# Fitting a nanobody to an EthD domain protein

A phenylalanine sits on a strand near the start of the target chain, an aromatic ring in a site with many acidic side chains. The target is an EthD domain-containing protein from *Cohaesibacter gelatinilyticus*, possibly just one domain of it, and the binder is a nanobody. All structures and binding effects here are computed, not measured.

Target sequence: MSSAIFFHTSLDVKELEKRLKQIEAKHPELFEIYFQIDPPLASDRETKEVMLEQGFDFDTVSFFMADLRNEHDVAEQDGADMMKREFSDVEFIALFDNETIM

Starting nanobody: QVQLVESGGGLVQAGGSLRLSCVVSGSVLYIKEMGWYRQAPGKQRELVAAIRRGGRTKYVDSVKGRFTISKDNAKKTVYLQMNSLKPEDTADYFCNLWAYPRGRIDVWGQGTQVTVSS

Structure prediction before any mutation:
Amino acid sequence: MSSAIFFHTSLDVKELEKRLKQIEAKHPELFEIYFQIDPPLASDRETKEVMLEQGFDFDTVSFFMADLRNEHDVAEQDGADMMKREFSDVEFIALFDNETIM
Amino acid sequence: QVQLVESGGGLVQAGGSLRLSCVVSGSVLYIKEMGWYRQAPGKQRELVAAIRRGGRTKYVDSVKGRFTISKDNAKKTVYLQMNSLKPEDTADYFCNLWAYPRGRIDVWGQGTQVTVSS
Repeated sequence: MSSAIFFHTSLDVKELEKRLKQIEAKHPELFEIYFQIDPPLASDRETKEVMLEQGFDFDTVSFFMADLRNEHDVAEQDGADMMKREFSDVEFIALFDNETIM
Repeated sequence: QVQLVESGGGLVQAGGSLRLSCVVSGSVLYIKEMGWYRQAPGKQRELVAAIRRGGRTKYVDSVKGRFTISKDNAKKTVYLQMNSLKPEDTADYFCNLWAYPRGRIDVWGQGTQVTVSS
């Protein structure tokens, strides 16, 4: 059983891809030690509806999933906090297992 | 609540074909993997086929070339096309879901029986 963090953003997919490449250059440990990061995807209608129903105060445009790298002894919250800092200029939310705000 | 509804099982002659369907109902946002498992009397449940969100598939060796797993994301449905059926394929077939929020291991269908007569 594997947990993941879902990072939802107000960026479009192309902007998110560019940002992630910049983040990888600046903080390679996020990709090598904390997470295995999947390519970004555009948020579908159902995802937007559920995020609104749960009271999140933005319209998610894109997201990426980050699988936890269990072979390293690191706190996933630390990795999520680093990601939040790299997206401080846009709307951004980290959800553990696409469910719980981190 | 997430529910899985299987259909398509039945009695078929060796060499025949069946198509199983599994429909996911309920609020499921991100499906990472869907799969088919089977269990014959006196045996452990085994993976038959699985399909990942990106389309990558995997099969148990005994069904390669004969079974094809596919999905329809719009209908939240996974299919198992079973061709060239053999008596050893006789089993209860179960659909399984790995999703976020969690809808994996504890979310199984009731199963559908496939019986292949010689």

Numbering runs sequentially along each chain, with no antibody scheme. Every swap is in the binder, and each design is compared with the template, the best design so far. Initially, the binder's CDR1 loop touches target Phe6 and a nearby helix, while CDR3 meets the target's N-terminus and the stretch around Asp97.

## Design 1

Binder Val28 grazes target Glu46, Leu29 rests on target Glu46 and Val50, and Arg102 bonds to target Ser3 and Asp97. What does V28T/L29P/R102K do?

The modelled interaction gets much weaker, and no reliable pose emerges. Proline may distort CDR1, while lysine keeps arginine's charge but offers fewer hydrogen bonds.

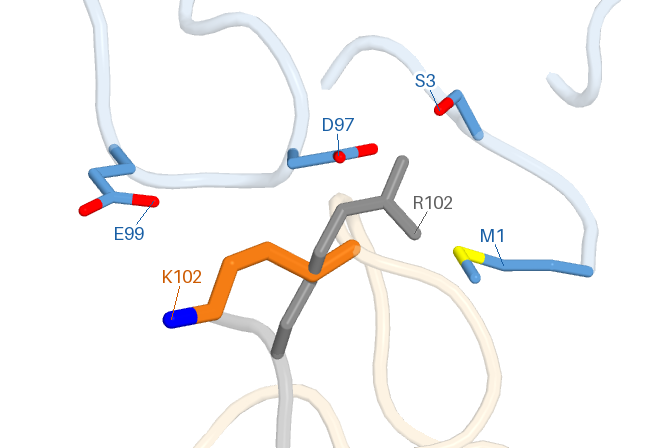
R102K overlaid on the template's pose near target Ser3 and Asp97, with the old side chain gray, the new one orange and target residues blue. Each close-up shows one of several predicted models, with close polar atoms joined by dashes; only those that persist from model to model count as bonds in the text.

## Design 2

Binder Lys32 forms a salt bridge with target Asp67, and Arg104 has no steady partner. Binder Tyr100 hydrogen-bonds to the target's Ser2 backbone and lies against its Ser3, Ala4, Phe6 and Asp97. How does K32R/Y100F/R104D fare?

It is a far poorer predicted binder, with no dependable placement. The first two swaps are conservative, so suspicion falls on the charge reversal at 104, which an acidic site may repel.

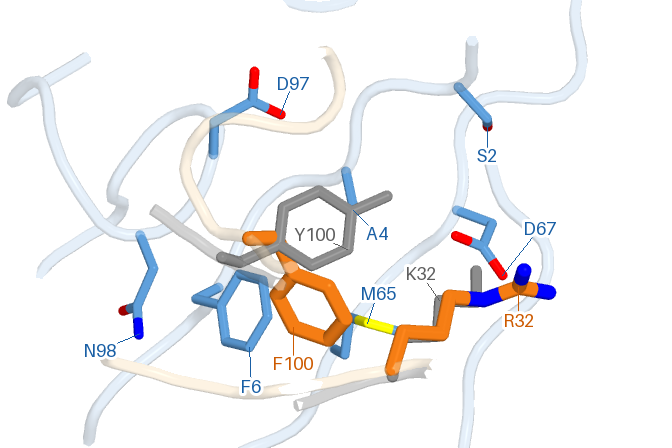
Y100F and K32R overlaid on the template's pose near target Phe6 and Asp67.

## Design 3

Binder Tyr30 covers target Phe6, Phe63 and Met65, Leu29 touches target Val50, and Arg102 pairs with target Asp97. What follows from L29R/Y30L/R102S?

The combination is predicted to be very harmful, leaving the pose uncertain. Plausibly, CDR1 fits the hydrophobic patch less well just as CDR3 loses a salt bridge.

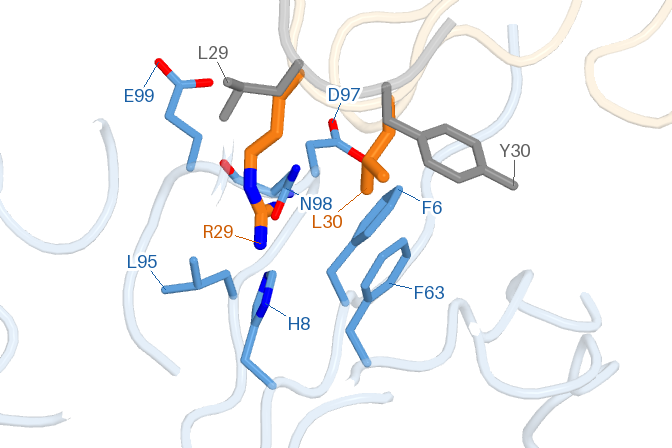
Y30L and L29R overlaid on the template's pose near target Phe6 and Phe63.

## Design 4

Binder Val28 brushes target Glu46, Pro101 leans on target Glu99, and Arg102 pairs with target Asp97. Where does V28K/P101D/R102L lead?

It is computed to be highly unfavorable, and the binder finds no convincing position. CDR3 gains a negative charge and loses a positive one beside two target carboxylates, a likely mismatch.

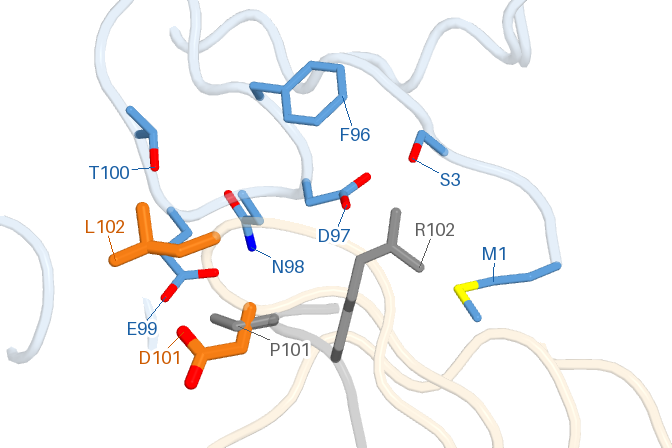
R102L and P101D overlaid on the template's pose near target Asp97 and Glu99.

## Design 5

Binder Tyr100 sits against target Ala4 and Phe6, and Pro101 against target Glu99. What is the effect of Y100I/P101T?

The modelled interaction weakens sharply, with no trustworthy pose. Isoleucine is hydrophobic, but its branched shape may be a poor substitute for a flat ring.

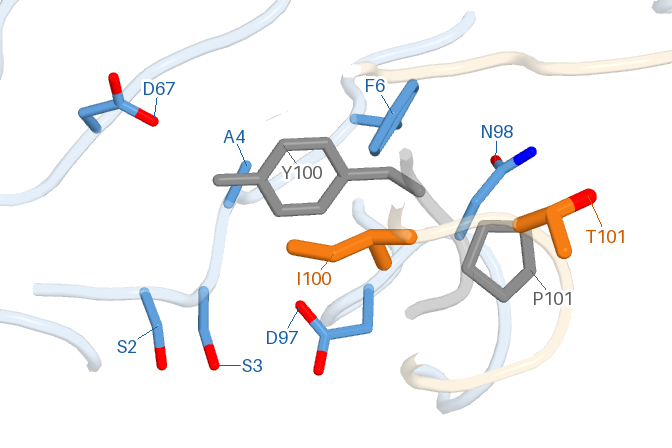
Y100I and P101T near target Ala4, Phe6 and Asp97.

## Design 6

Binder Ser27 only skims target Glu46 and Val50, while Tyr100 lies against target Phe6 and Asp97. How does S27N/Y100K compare?

This is a much poorer predicted binder, and its placement is unresolved. Lysine could in principle pair with target Asp97, but probably cannot replace the ring's packing.

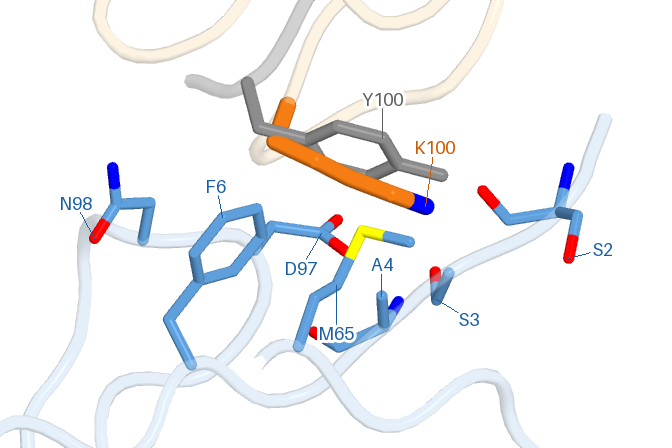
Y100K overlaid on the template's pose near target Phe6 and Asp97.

## Design 7

Binder Leu29 touches target Glu46 and Val50, and Arg104 makes no lasting contact. What happens with L29E/R104K?

The pair is predicted to be very harmful, and no clear pose forms. Position 104 stays positive, so the likelier cause is a glutamate replacing a hydrophobic contact beside target Glu46.

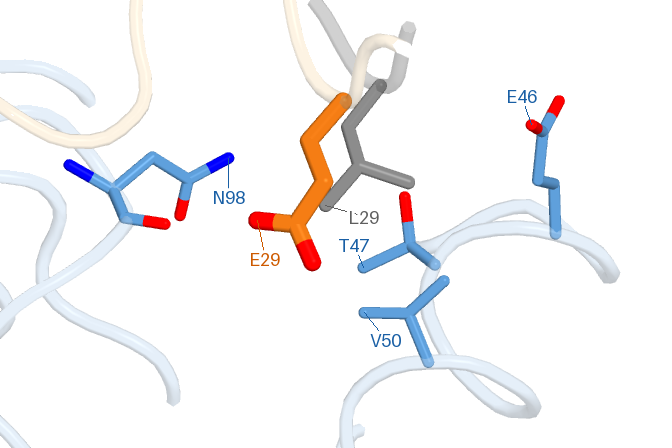
L29E overlaid on the template's pose near target Glu46 and Val50.

## Design 8

Binder Ser27 grazes the target helix, Tyr100 bonds to the target's Ser2 backbone, and Pro101 touches target Glu99. What does S27N/Y100F/P101T do?

The modelled interaction gets much stronger, and this design becomes the template. Binder Asn27 touches target Glu46 and hydrogen-bonds to target Glu49 and Glu53. Binder Phe100 loses the Ser2 bond but nestles among target Met1, Ala4, Phe6 and Asp97. Binder Thr101 makes a backbone hydrogen bond to target Asn98, and the unchanged Leu29 now reaches target Phe6, Thr47 and Phe63.

Asparagine's amide suits the helix's carboxylates, and removing proline frees a backbone NH. Yet each swap has already appeared in a poorer design, so none can be credited alone.

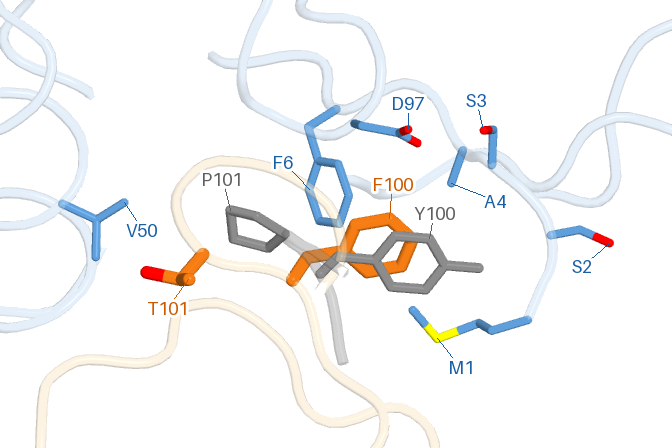
Y100F and P101T near target Met1, Ala4, Phe6 and Asp97.

## Design 9

In this template, binder Thr101 bonds to target Asn98. Binder Arg102 now touches target Gln54 and pairs with target Glu99, while Arg104 pairs with target Asp97 and bonds to the target's Met1 backbone. How does T101F/R102Y/R104L fare?

It is computed to be strongly unfavorable and yields no reliable pose. Neither new residue at 102 or 104 can form a salt bridge, which probably accounts for much of the loss.

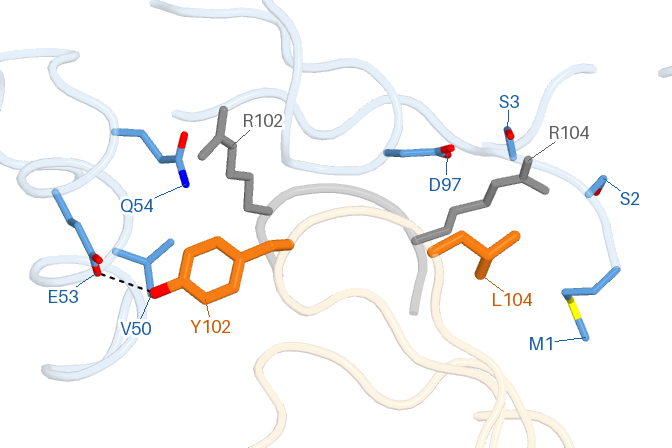
R102Y and R104L near target Met1, Gln54 and Asp97.

## Design 10

Binder Arg53, in CDR2, lightly touches target Leu41, and Thr101 bonds through its backbone to target Asn98. What comes of R53Y/T101I?

Predicted binding is far poorer, with no settled placement. The old contacts do not readily explain this, though added bulk at 101 or lost charge at 53 could matter.

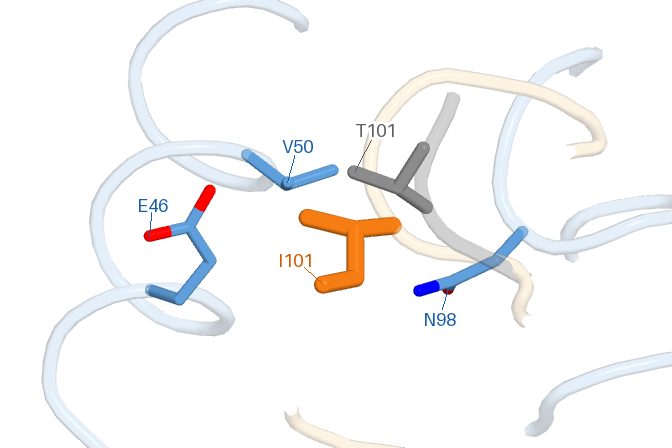
T101I near target Glu46, Val50 and Asn98.

## Design 11

Binder Lys32 touches target Met1 and Met65 and pairs with target Asp67, while Thr101 bonds to target Asn98. What is the effect of K32R/T101A?

The pair is predicted to be helpful, and this design becomes the template. Binder Arg32 keeps the Asp67 salt bridge and the Met1 contact, though not Met65. Binder Ala101 keeps the backbone bond, so threonine's hydroxyl appears dispensable, and Tyr30 loses touch with target Phe63.

The contacts offer no clear reason for the gain, although arginine's broad charged group may suit the aspartate. With Arg32 and Phe100 now both accepted, R104D looks more suspect in design 2.

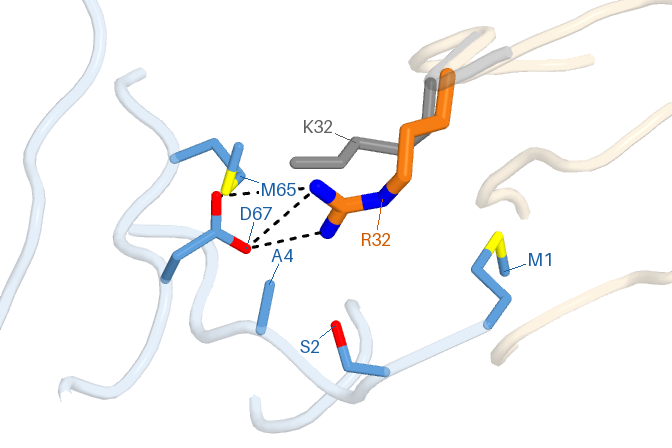
K32R near target Met1, Met65 and Asp67.

## Design 12

Binder Val28 makes a backbone hydrogen bond to target Glu46, Arg32 pairs with target Asp67, and Arg104 holds target Met1 and Asp97. What does V28K/R32H/R104N do?

The modelled interaction gets much weaker, and the binder docks differently. Its Lys28 has no steady partner, His32 lies against target Phe6, and Asn104 hydrogen-bonds to target Glu99 and the Asp97 backbone. These new contacts apparently cannot replace the lost salt bridges.

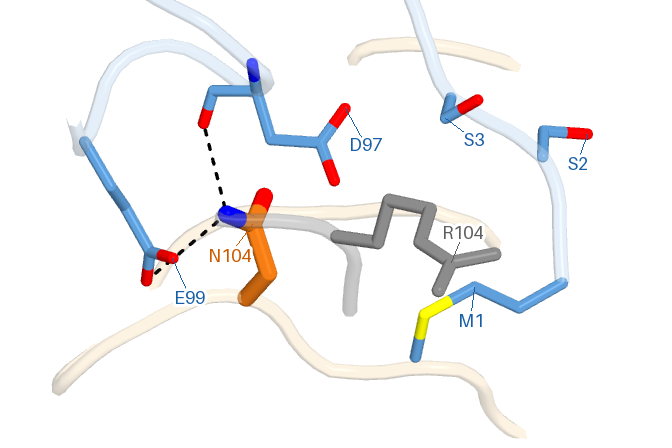
R104N near target Met1, Asp97 and Glu99.

## Design 13

Binder Tyr30 rests on target Phe6, Leu41 and Met65 and hydrogen-bonds to target Asp38. Binder Arg102 and Arg104 pair with target Glu99 and Asp97. How does Y30E/R102I/R104F compare?

It is a far poorer predicted binder, lacking a credible pose. It puts an acid on a hydrophobic patch and hydrophobic groups beside acids, probably mismatching both loops.

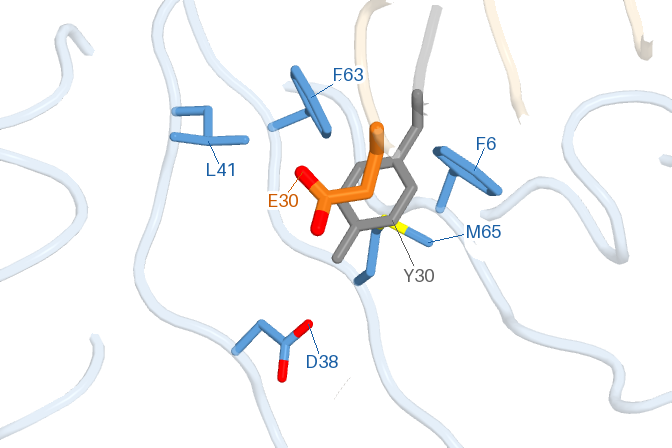
Y30E near target Phe6, Asp38, Leu41 and Met65.

## Design 14

Binder Ala101 bonds through its backbone to target Asn98, and Ile105 just brushes target Met1. Where does A101K/I105D lead?

The result is computed to be very unfavorable, and the pose is uncertain. Lysine may be too large at 101, or the new aspartate may be repelled by the acidic site.

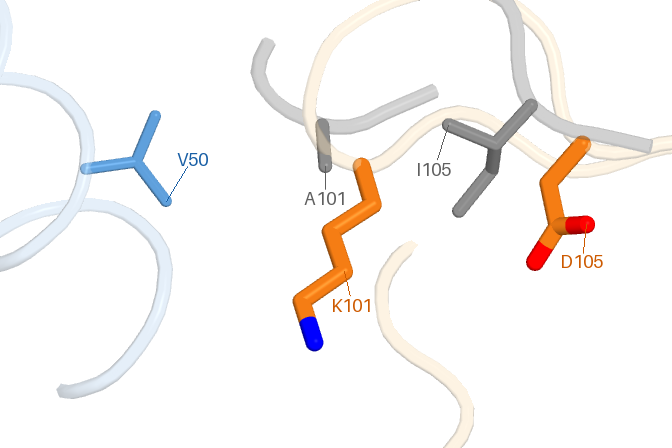
A101K and I105D near target Val50.

## Design 15

Binder Leu29 fits among target Phe6, Thr47, Phe63 and Asn98, and Arg32 pairs with target Asp67. What happens with L29R/R32K?

These swaps are predicted to be very harmful, giving no dependable pose. Lys32 served in earlier templates, so the likelier problem is burying arginine's charge in leucine's pocket.

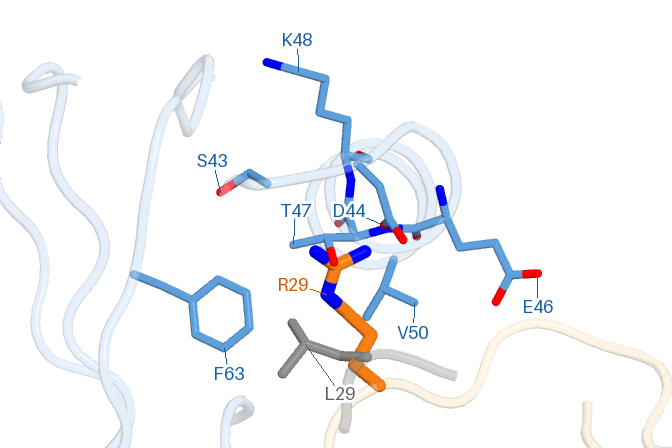
L29R overlaid on the template's pose near target Thr47, Val50 and Phe63.

## Design 16

Binder Leu29 touches target Phe6 and Phe63, while Arg102 and Arg104 pair with target Glu99 and Asp97. What follows from L29D/R102S/R104Q?

The modelled interaction becomes far weaker, with no convincing placement. Lost packing, lost salt bridges and a more negative binder could all contribute.

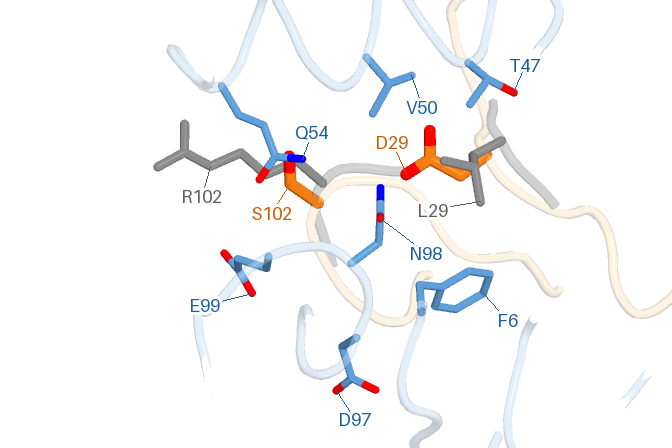
L29D and R102S overlaid on the template's pose near target Phe6 and Glu99.

## Design 17

Binder Leu29 sits against target Phe6, Thr47 and Phe63, and Gly103 shares a backbone hydrogen bond with target Asp97. How does L29I/G103P fare?

This is a much poorer predicted binder, and no firm pose appears. Proline lacks a backbone NH and restricts the loop, which may break the Asp97 bond. Isoleucine's earlier branching could also fit badly.

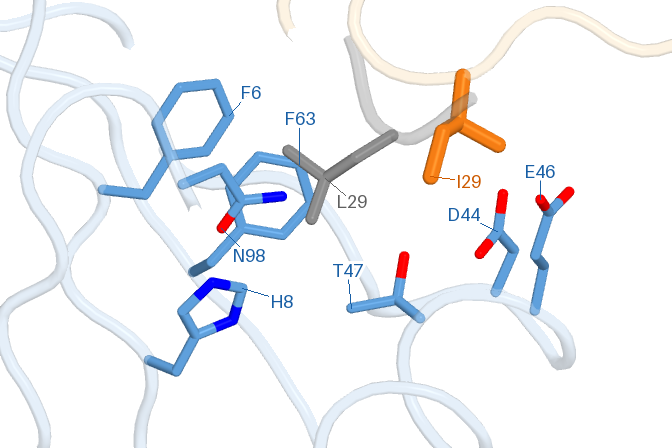
L29I near target Phe6, Thr47 and Phe63.

## Design 18

Binder Asn27 hydrogen-bonds to target Glu49 and Glu53, while Tyr30 covers target Phe6, Leu41 and Met65 and bonds to target Asp38. What does N27Y/Y30N do?

The exchange is computed to be highly unfavorable, leaving the pose unresolved. CDR1 keeps its composition, but the ring leaves the hydrophobic patch and the amide leaves the acids, suggesting that placement matters.

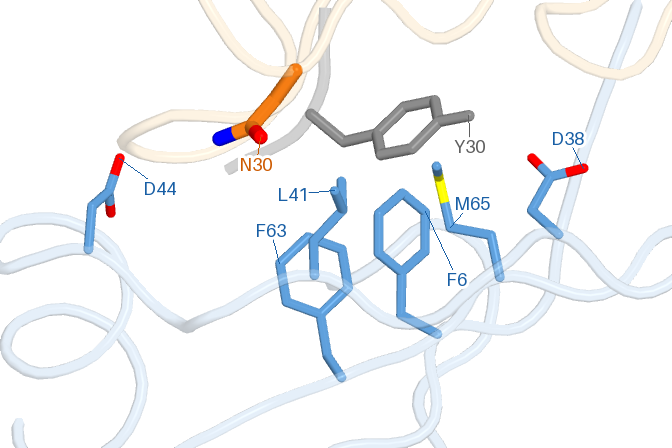
Y30N near target Phe6, Asp38, Leu41 and Met65.

## What this target wants

The best is design 11, which differs from the start by S27N/K32R/Y100F/P101A. It is a far better predicted binder than the starting nanobody, with a confidently modelled interface.

Final nanobody: QVQLVESGGGLVQAGGSLRLSCVVSGNVLYIREMGWYRQAPGKQRELVAAIRRGGRTKYVDSVKGRFTISKDNAKKTVYLQMNSLKPEDTADYFCNLWAFARGRIDVWGQGTQVTVSS

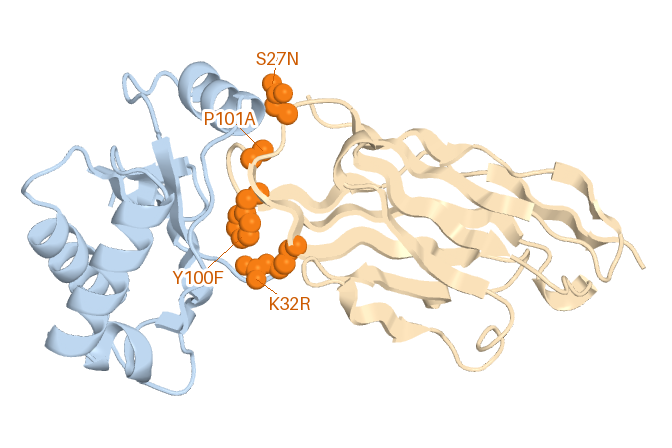
The final complex, with the target pale blue, the binder pale orange and side chains that differ from the start as orange spheres.

Since swaps always come in groups, preferences at single positions are inferences. The predictions favor a hydrophobic center around target Phe6, made from binder Leu29, a ring at 100 (phenylalanine in the best design) and Tyr30, which also bonds to target Asp38. Binder Trp98 adds contact with target Met1.

Around that center, they favor partners for the target's acids. Binder Arg32 meets target Asp67, Arg102 meets target Glu99, Arg104 meets target Asp97, and framework Lys76 meets target Glu46. Binder Asn27 supplies an amide to target Glu49 and Glu53. Backbone hydrogen bonds from binder Val28, Ala101 and Gly103 complete the fit, with small side chains apparently suiting the last two.

The predictions argue against adding acids to these loops, putting charge at binder position 29, losing the rings at 30 or 100, replacing the CDR3 arginines, adding bulk at 101, or introducing proline at 29 or 103.